A nanobody against a calmodulin-like protein

The target is calmodulin-A-like isoform X1 from the jellyfish Rhopilema esculentum.

Target sequence: MLDATRREKLSEEQLREFHDAFCAFDRRQAGYILNTDIKQVMRSLGFNPTEQEVDNMCMKVDNDGNGQVDFNEFIDLMLELENPELDQQSYLDTFRAFDNTGKGYIQASLIREILLDVMGQREKDKQHIIRVFQLDKDRKVNFEEFKLMIAST

Starting nanobody: QVQLQESGGGLVQPGGSLRLSCAASGSIYVPVLMGWYRQAPGKQREQVATITRAGRTNYADSVKGRFTISRDNAKNTVYLQMNSLKPEDTAVYYCNAVSLRPGRGPSSSWGQGTQVTVSS

Predicted starting complex, target first:
Amino acid sequence: MLDATRREKLSEEQLREFHDAFCAFDRRQAGYILNTDIKQVMRSLGFNPTEQEVDNMCMKVDNDGNGQVDFNEFIDLMLELENPELDQQSYLDTFRAFDNTGKGYIQASLIREILLDVMGQREKDKQHIIRVFQLDKDRKVNFEEFKLMIAST
Amino acid sequence: QVQLQESGGGLVQPGGSLRLSCAASGSIYVPVLMGWYRQAPGKQREQVATITRAGRTNYADSVKGRFTISRDNAKNTVYLQMNSLKPEDTAVYYCNAVSLRPGRGPSSSWGQGTQVTVSS
């Protein structure tokens, strides 16, 4: 049963979507889903976590280690992924951390290093982003370009 | 989100040294950038030093050659070694951590700050 604190952090549409996804994998109506189902549940909701991210998240939400995730635990996991504060302010705060001179741009070499590090083993996607955004050149990256680059990861 | 805990501030004489530490916890993501900022009374917060997950550093001109940033990714901890301290280094020092989450966008977190005072 979802407690009131968690319910207050979600829109009604988000809550219905999460509940529908949870129920689709809780076919026995037992009130929980299995850790092995988490990746598929997330993908049905439009997320694309890596295997390592799923493994780490399962370790955090399965508090009793029984391989089962109830709806409250599932909502805790989804709230960690769905940050309602990840909006223009979050992008701006991050951009300013990379903007070492404070002049409104990031050096392309810096953002290239960051993106390559974040994308890990997604080699095809890495080459695409470097090519499209010209990150292998000495150039300055403004805020709007930065937002597009991060959203493409 | 990431929780940051700073330590190592204090009172020191001009020419002295301090080592600040900041440990990050509470997230499945290793921060892609960590940094130190400072704010003196009546002034805006300024970036002092940053370090990427891969170890690339940047320093404000006012601290180059005197301060060294480093990090231990296994402990999610960033350090600032401050040598040859001057009265103008007096400020509250804040730790910052930036995480990029695949498909979810960025997040930025701040510590509560640690006071550094350089005075005779």

The site centres on two target helices. One presents Y91, T94, A97 and F98, with N100 in the following loop. The other sets acidic E113 and D117 among hydrophobic L110, I114 and V118. Numbering is sequential along each chain and follows no antibody scheme. All structures and binding effects here are computed estimates, presumably reasonable but not measured.

Initially, the binder's CDR2 gathers around target E113 and D117, its CDR1 residue L33 lies against target A97 and F98, and its CDR3 covers target Y91, T94 and V118. Every substitution below is in the binder.

The first variant combines A54Q in CDR2, where alanine rests against target E113, with P106L in CDR3, where proline lies on target Y91 and T94. The prediction is that the pair weakens binding. The nanobody adopts a different pose, in which Q54 makes only glancing contacts, although L106 keeps the proline's partners and adds target I150. Losing proline's rigidity may unsettle the loop, but either substitution could be responsible.

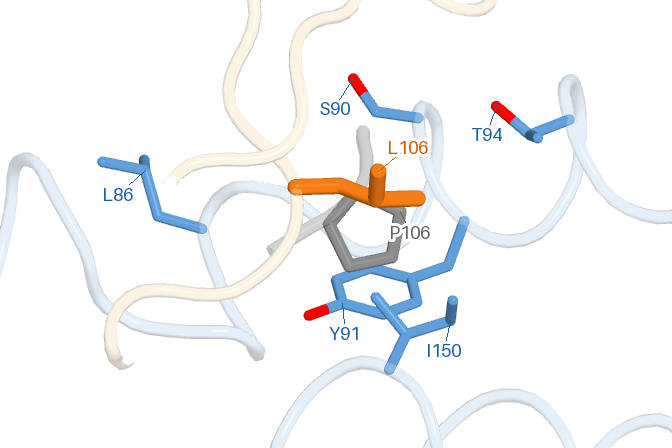
P106L beside target Y91, T94 and I150, with the old side chain gray, the new one orange and target residues blue. Throughout, dashed lines are the polar contacts of just the one model drawn; the text follows the consensus of the predictions, so the two can differ.

N58D and G103N replace a CDR2 asparagine lying against target N100 and a CDR3 glycine that grazes target T153. For this pair, predicted binding is lower. The pose shifts, D58 hydrogen-bonds to target N100, and N103 finds no lasting partner. The new bond may not repay the cost of bringing a carboxylate toward an acidic protein.

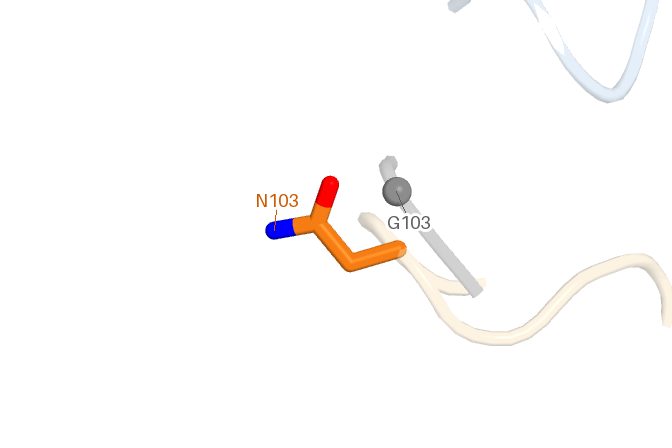
G103N, with no target residue near enough to draw.

R53K alters the CDR2 arginine that forms a salt bridge with target D117, while G103S replaces the glycine near target T153. The computed outcome, compared with the running best, is a loss. K53 retains the bridge in a shifted pose, and S103 brushes target E17 and T153. These contacts do not explain the decline.

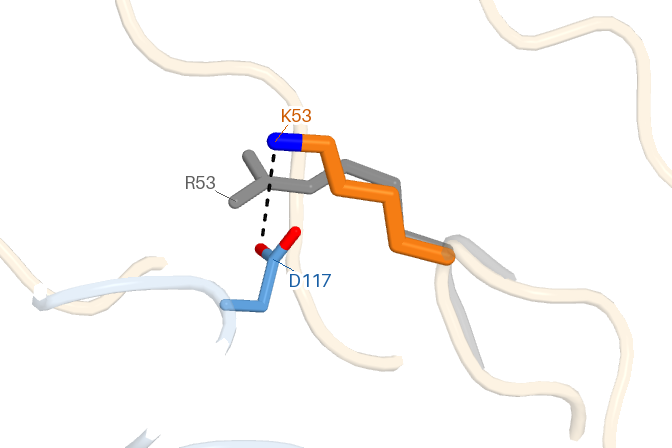
R53K beside target D117, with the old binder laid onto the new pose.

R53L and G103R modify the same neighbours of target D117 and T153, and the modelled affinity falls. R103 gains a salt bridge with target E82 and a hydrogen bond to the backbone of target L45, but L53 scarcely reaches target D117. The charge pair surrendered probably matters more than the one acquired.

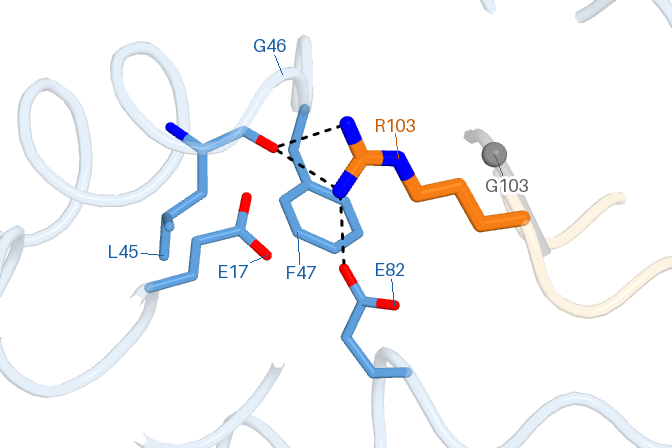
G103R among target L45, G46, F47 and E82, with the old binder superimposed.

L33F enlarges the leucine on target A97 and F98. It comes with R56V, which removes a CDR2 arginine that hydrogen-bonds to target S109, touches target L110 and pairs with target E113. The expectation is that binding stays about the same. As the pose shifts, F33 meets target F98, L110 and I114, while V56 simply rests on target E113. Added hydrophobic burial may offset the lost polar bonds. The starting design remains the running best.

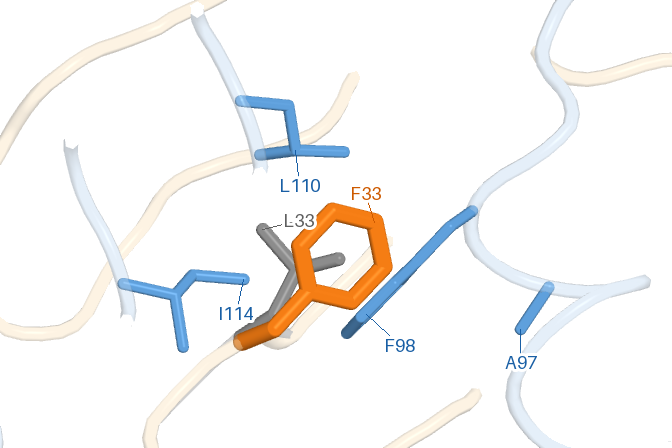
L33F among target A97, F98, L110 and I114, with the old binder superimposed.

N58W and G103R replace the asparagine against target N100 and the glycine near target T153. For this variant, predicted binding is higher, and it becomes the running best. W58 still lies against target N100, R103 hydrogen-bonds to the backbone of target G46, and the backbone of binder V30 bonds to target E53. The broad indole and the added bonds may both help. G103R also appears in a losing pair, so it is no guarantee of improvement.

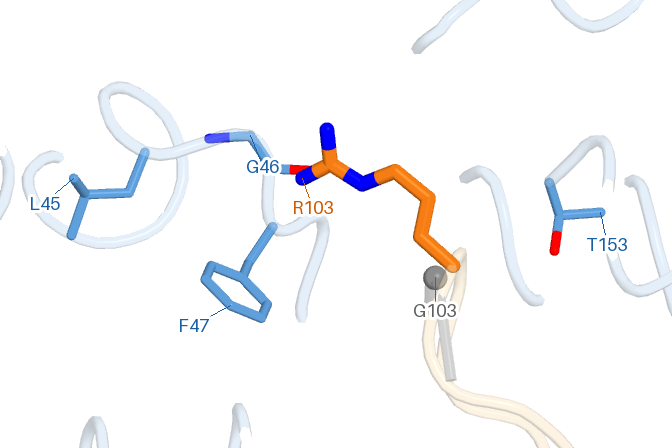
G103R near target L45, G46, F47 and T153, with the old binder superimposed.

Y29W enlarges a CDR1 residue touching target L81, and V98L a CDR3 residue touching target T94. Against the running best, the predicted outcome is a loss. W29 additionally reaches target F47 and E53, and L98 reaches target A97, but binder R56 loses its bond to the backbone of target S109. The extra bulk may disturb the fit elsewhere.

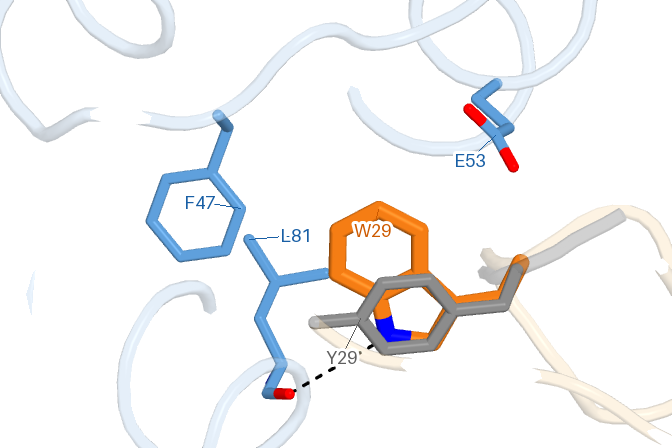
Y29W beside target F47, E53 and L81.

In CDR3, L100 nestles against target V118 and I150, while S107 skims target E85 and T94. With L100N and S107D, the modelled affinity falls steeply. Both new residues make only faint contacts, the pose shifts, and binder T52 loses its hydrogen bond to target E113. A polar amide probably suits the hydrophobic patch poorly, and the added negative charge may compound the damage.

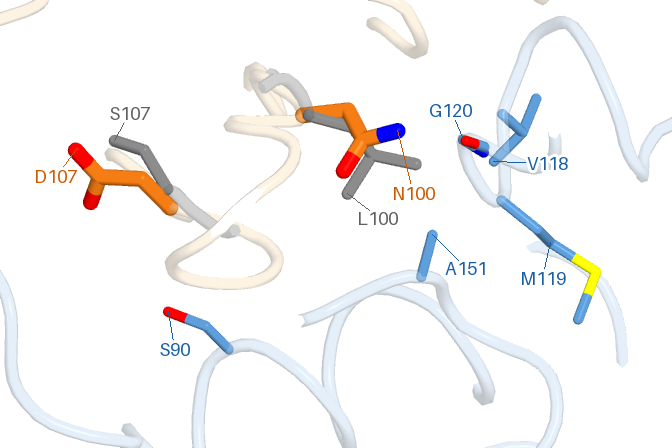
L100N and S107D near target S90, V118, M119 and G120, with the old binder superimposed.

A54R replaces an alanine now only grazing target E113 and D117, and L100I reshapes the leucine on target V118 and I150. The prediction is that this strengthens binding, and both substitutions are carried forward. R54 lies along target E113 and L116 and forms a salt bridge with target D117, while I100 keeps both hydrophobic partners. Charge complementarity is a plausible reason, although the two effects are not separated.

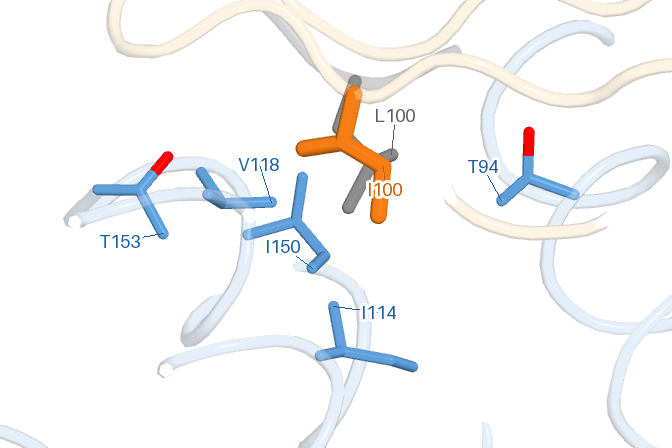
L100I among target T94, I114, V118 and I150.

R54E reverses the charge paired with target D117, while W58N restores asparagine against target N100. For these substitutions, computed binding is lower. N58 keeps its neighbour, but E54 sits close to the carboxylates of target E113 and D117. Repulsion is a likely cause, perhaps alongside the loss of the indole surface.

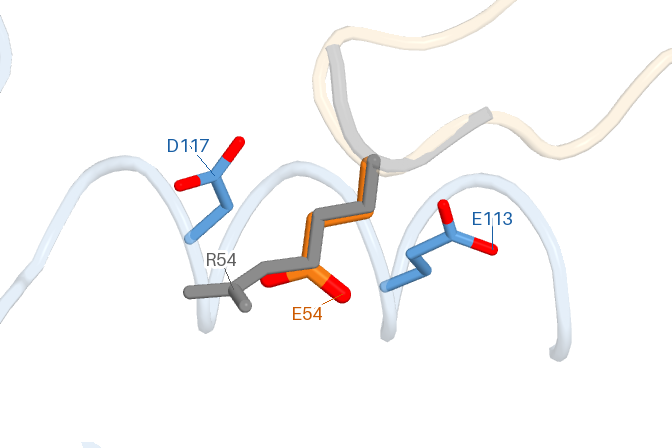
R54E beside target E113 and D117, with the old binder superimposed.

V32I extends a CDR1 valine on target F98, and R54Y replaces the arginine bridging to target D117. The predicted outcome, relative to the running best, is a loss. In a shifted pose, I32 adds contact with target D117, and Y54 covers the arginine's partners and bonds to the backbone of target D117. A neutral ring seems an incomplete replacement for a positive charge, though I32 may share the blame.

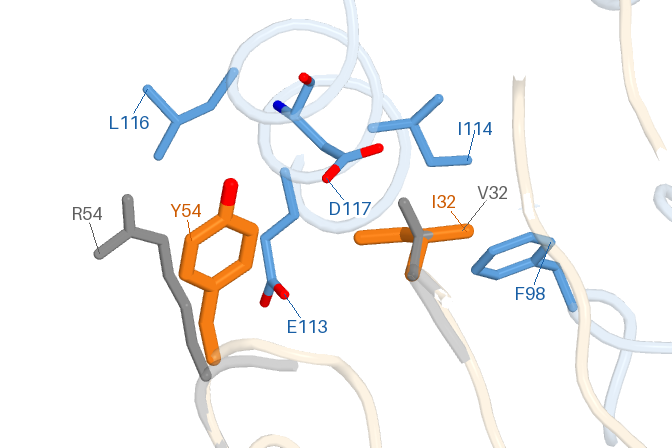
R54Y and V32I near target F98, E113, L116 and D117, with the old binder superimposed.

S27R in CDR1 and G55Y in CDR2 modify positions with no persistent target contact, and the expected affinity holds roughly steady. The pose shifts, but neither new side chain finds a stable partner, which probably explains the indifference. Neither is kept.

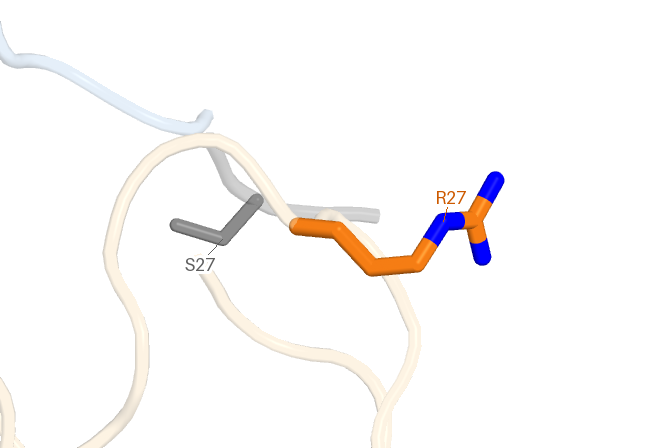
S27R, with the old binder superimposed and no target residue near enough to draw.

S99I and S108L replace two CDR3 serines that likewise lack lasting contacts. The prediction is that they strengthen binding, and this variant becomes the running best. L108 settles against target D93 and binder V32 gains contact with target D117, while I99 remains unengaged. The pair may extend the buried surface or steady the loop's conformation.

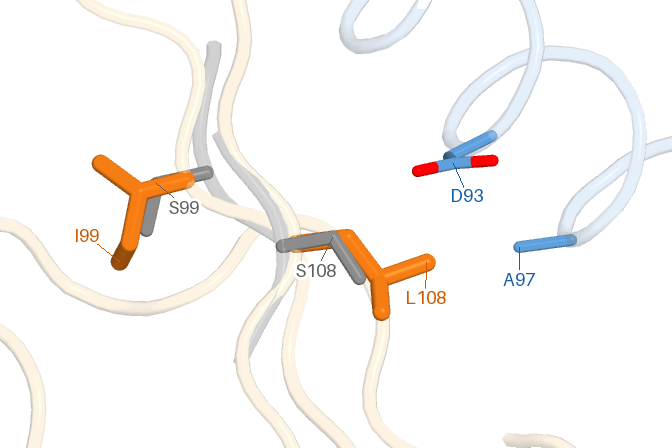
S108L and S99I with target D93 and A97, and the old binder superimposed.

V32W replaces the valine against target F98 and D117, and R103W an arginine now near the like charge of target R122. For this pair, predicted binding is much lower. W32 spreads onto target L110, E113 and I114, and W103 touches target Q14. The pose shifts, parting binder I100 from target I150 and binder P106 from target S90. The large rings may gain their contacts by displacing CDR3.

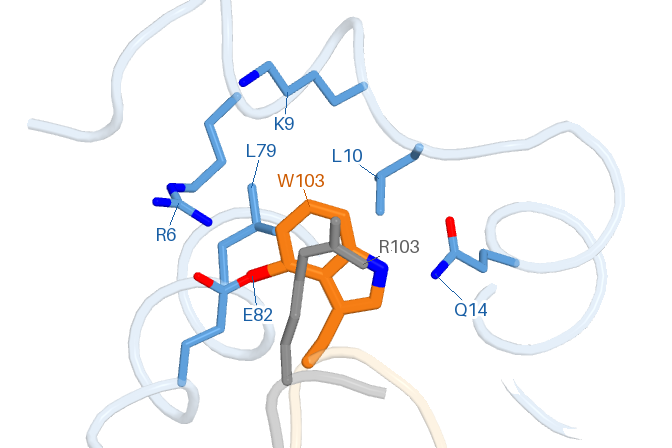
R103W near target L10, Q14, L79 and E82, with the old binder superimposed.

W58L shrinks the side chain on target N100, and P106E replaces the proline on target S90, Y91 and T94. Compared with the running best, the computed outcome is a large loss. L58 keeps its partner and E106 makes hydrogen bonds with target Q89 and Y91, but binder framework residue Q47 loses its bonds to target A97 and N100. Those losses, a looser loop and another negative charge could all contribute.

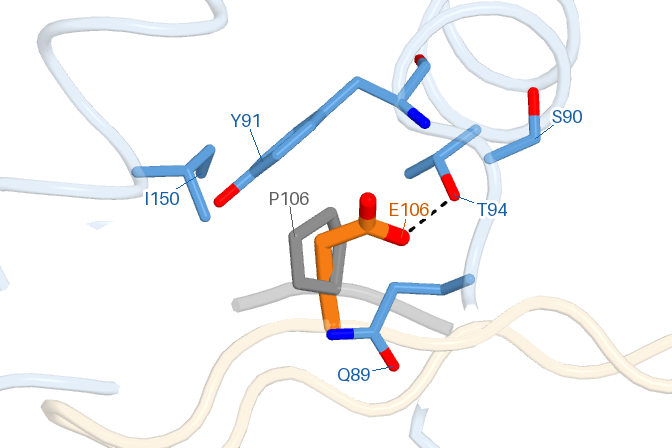
P106E beside target Q89, S90, Y91 and T94, with the old binder superimposed.

The best design overall carries A54R, N58W, S99I, L100I, G103R and S108L. It is predicted to bind far better than the start, with a confidently modelled interface.

Final sequence: QVQLQESGGGLVQPGGSLRLSCAASGSIYVPVLMGWYRQAPGKQREQVATITRRGRTWYADSVKGRFTISRDNAKNTVYLQMNSLKPEDTAVYYCNAVIIRPRRGPSLSWGQGTQVTVSS

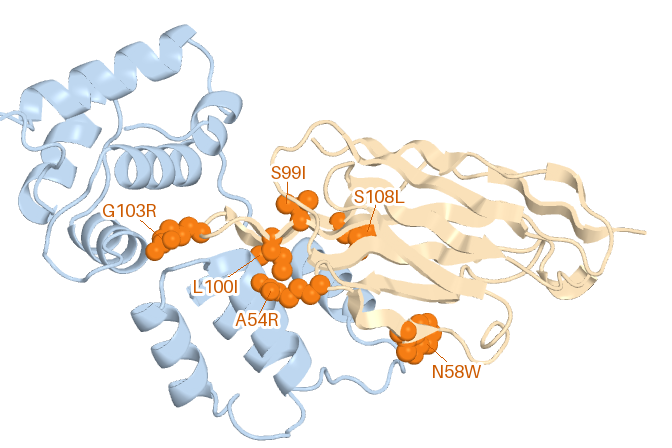
The final complex, with the target pale blue, the binder pale orange and side chains that differ from the start as orange spheres.

The predictions favor a positively charged CDR2, with arginines at 53, 54 and 56 facing target E113 and D117, although R56 can be given up in combination with L33F. They also favor moderately sized hydrophobic residues: binder V32 against target F98, and leucine or isoleucine at binder position 100 against target V118 and I150. Around the other helix, the preferred arrangement places binder P106 on target Y91 and T94, binder L108 on target D93, and binder W58 and Q47 at target N100.

Because the substitutions come in pairs, these preferences remain inferences. The predictions disfavor variants that add acidic residues, make binder position 100 polar, enlarge binder V32 or replace binder P106, and they suggest that new contacts seldom repay the disruption of established ones.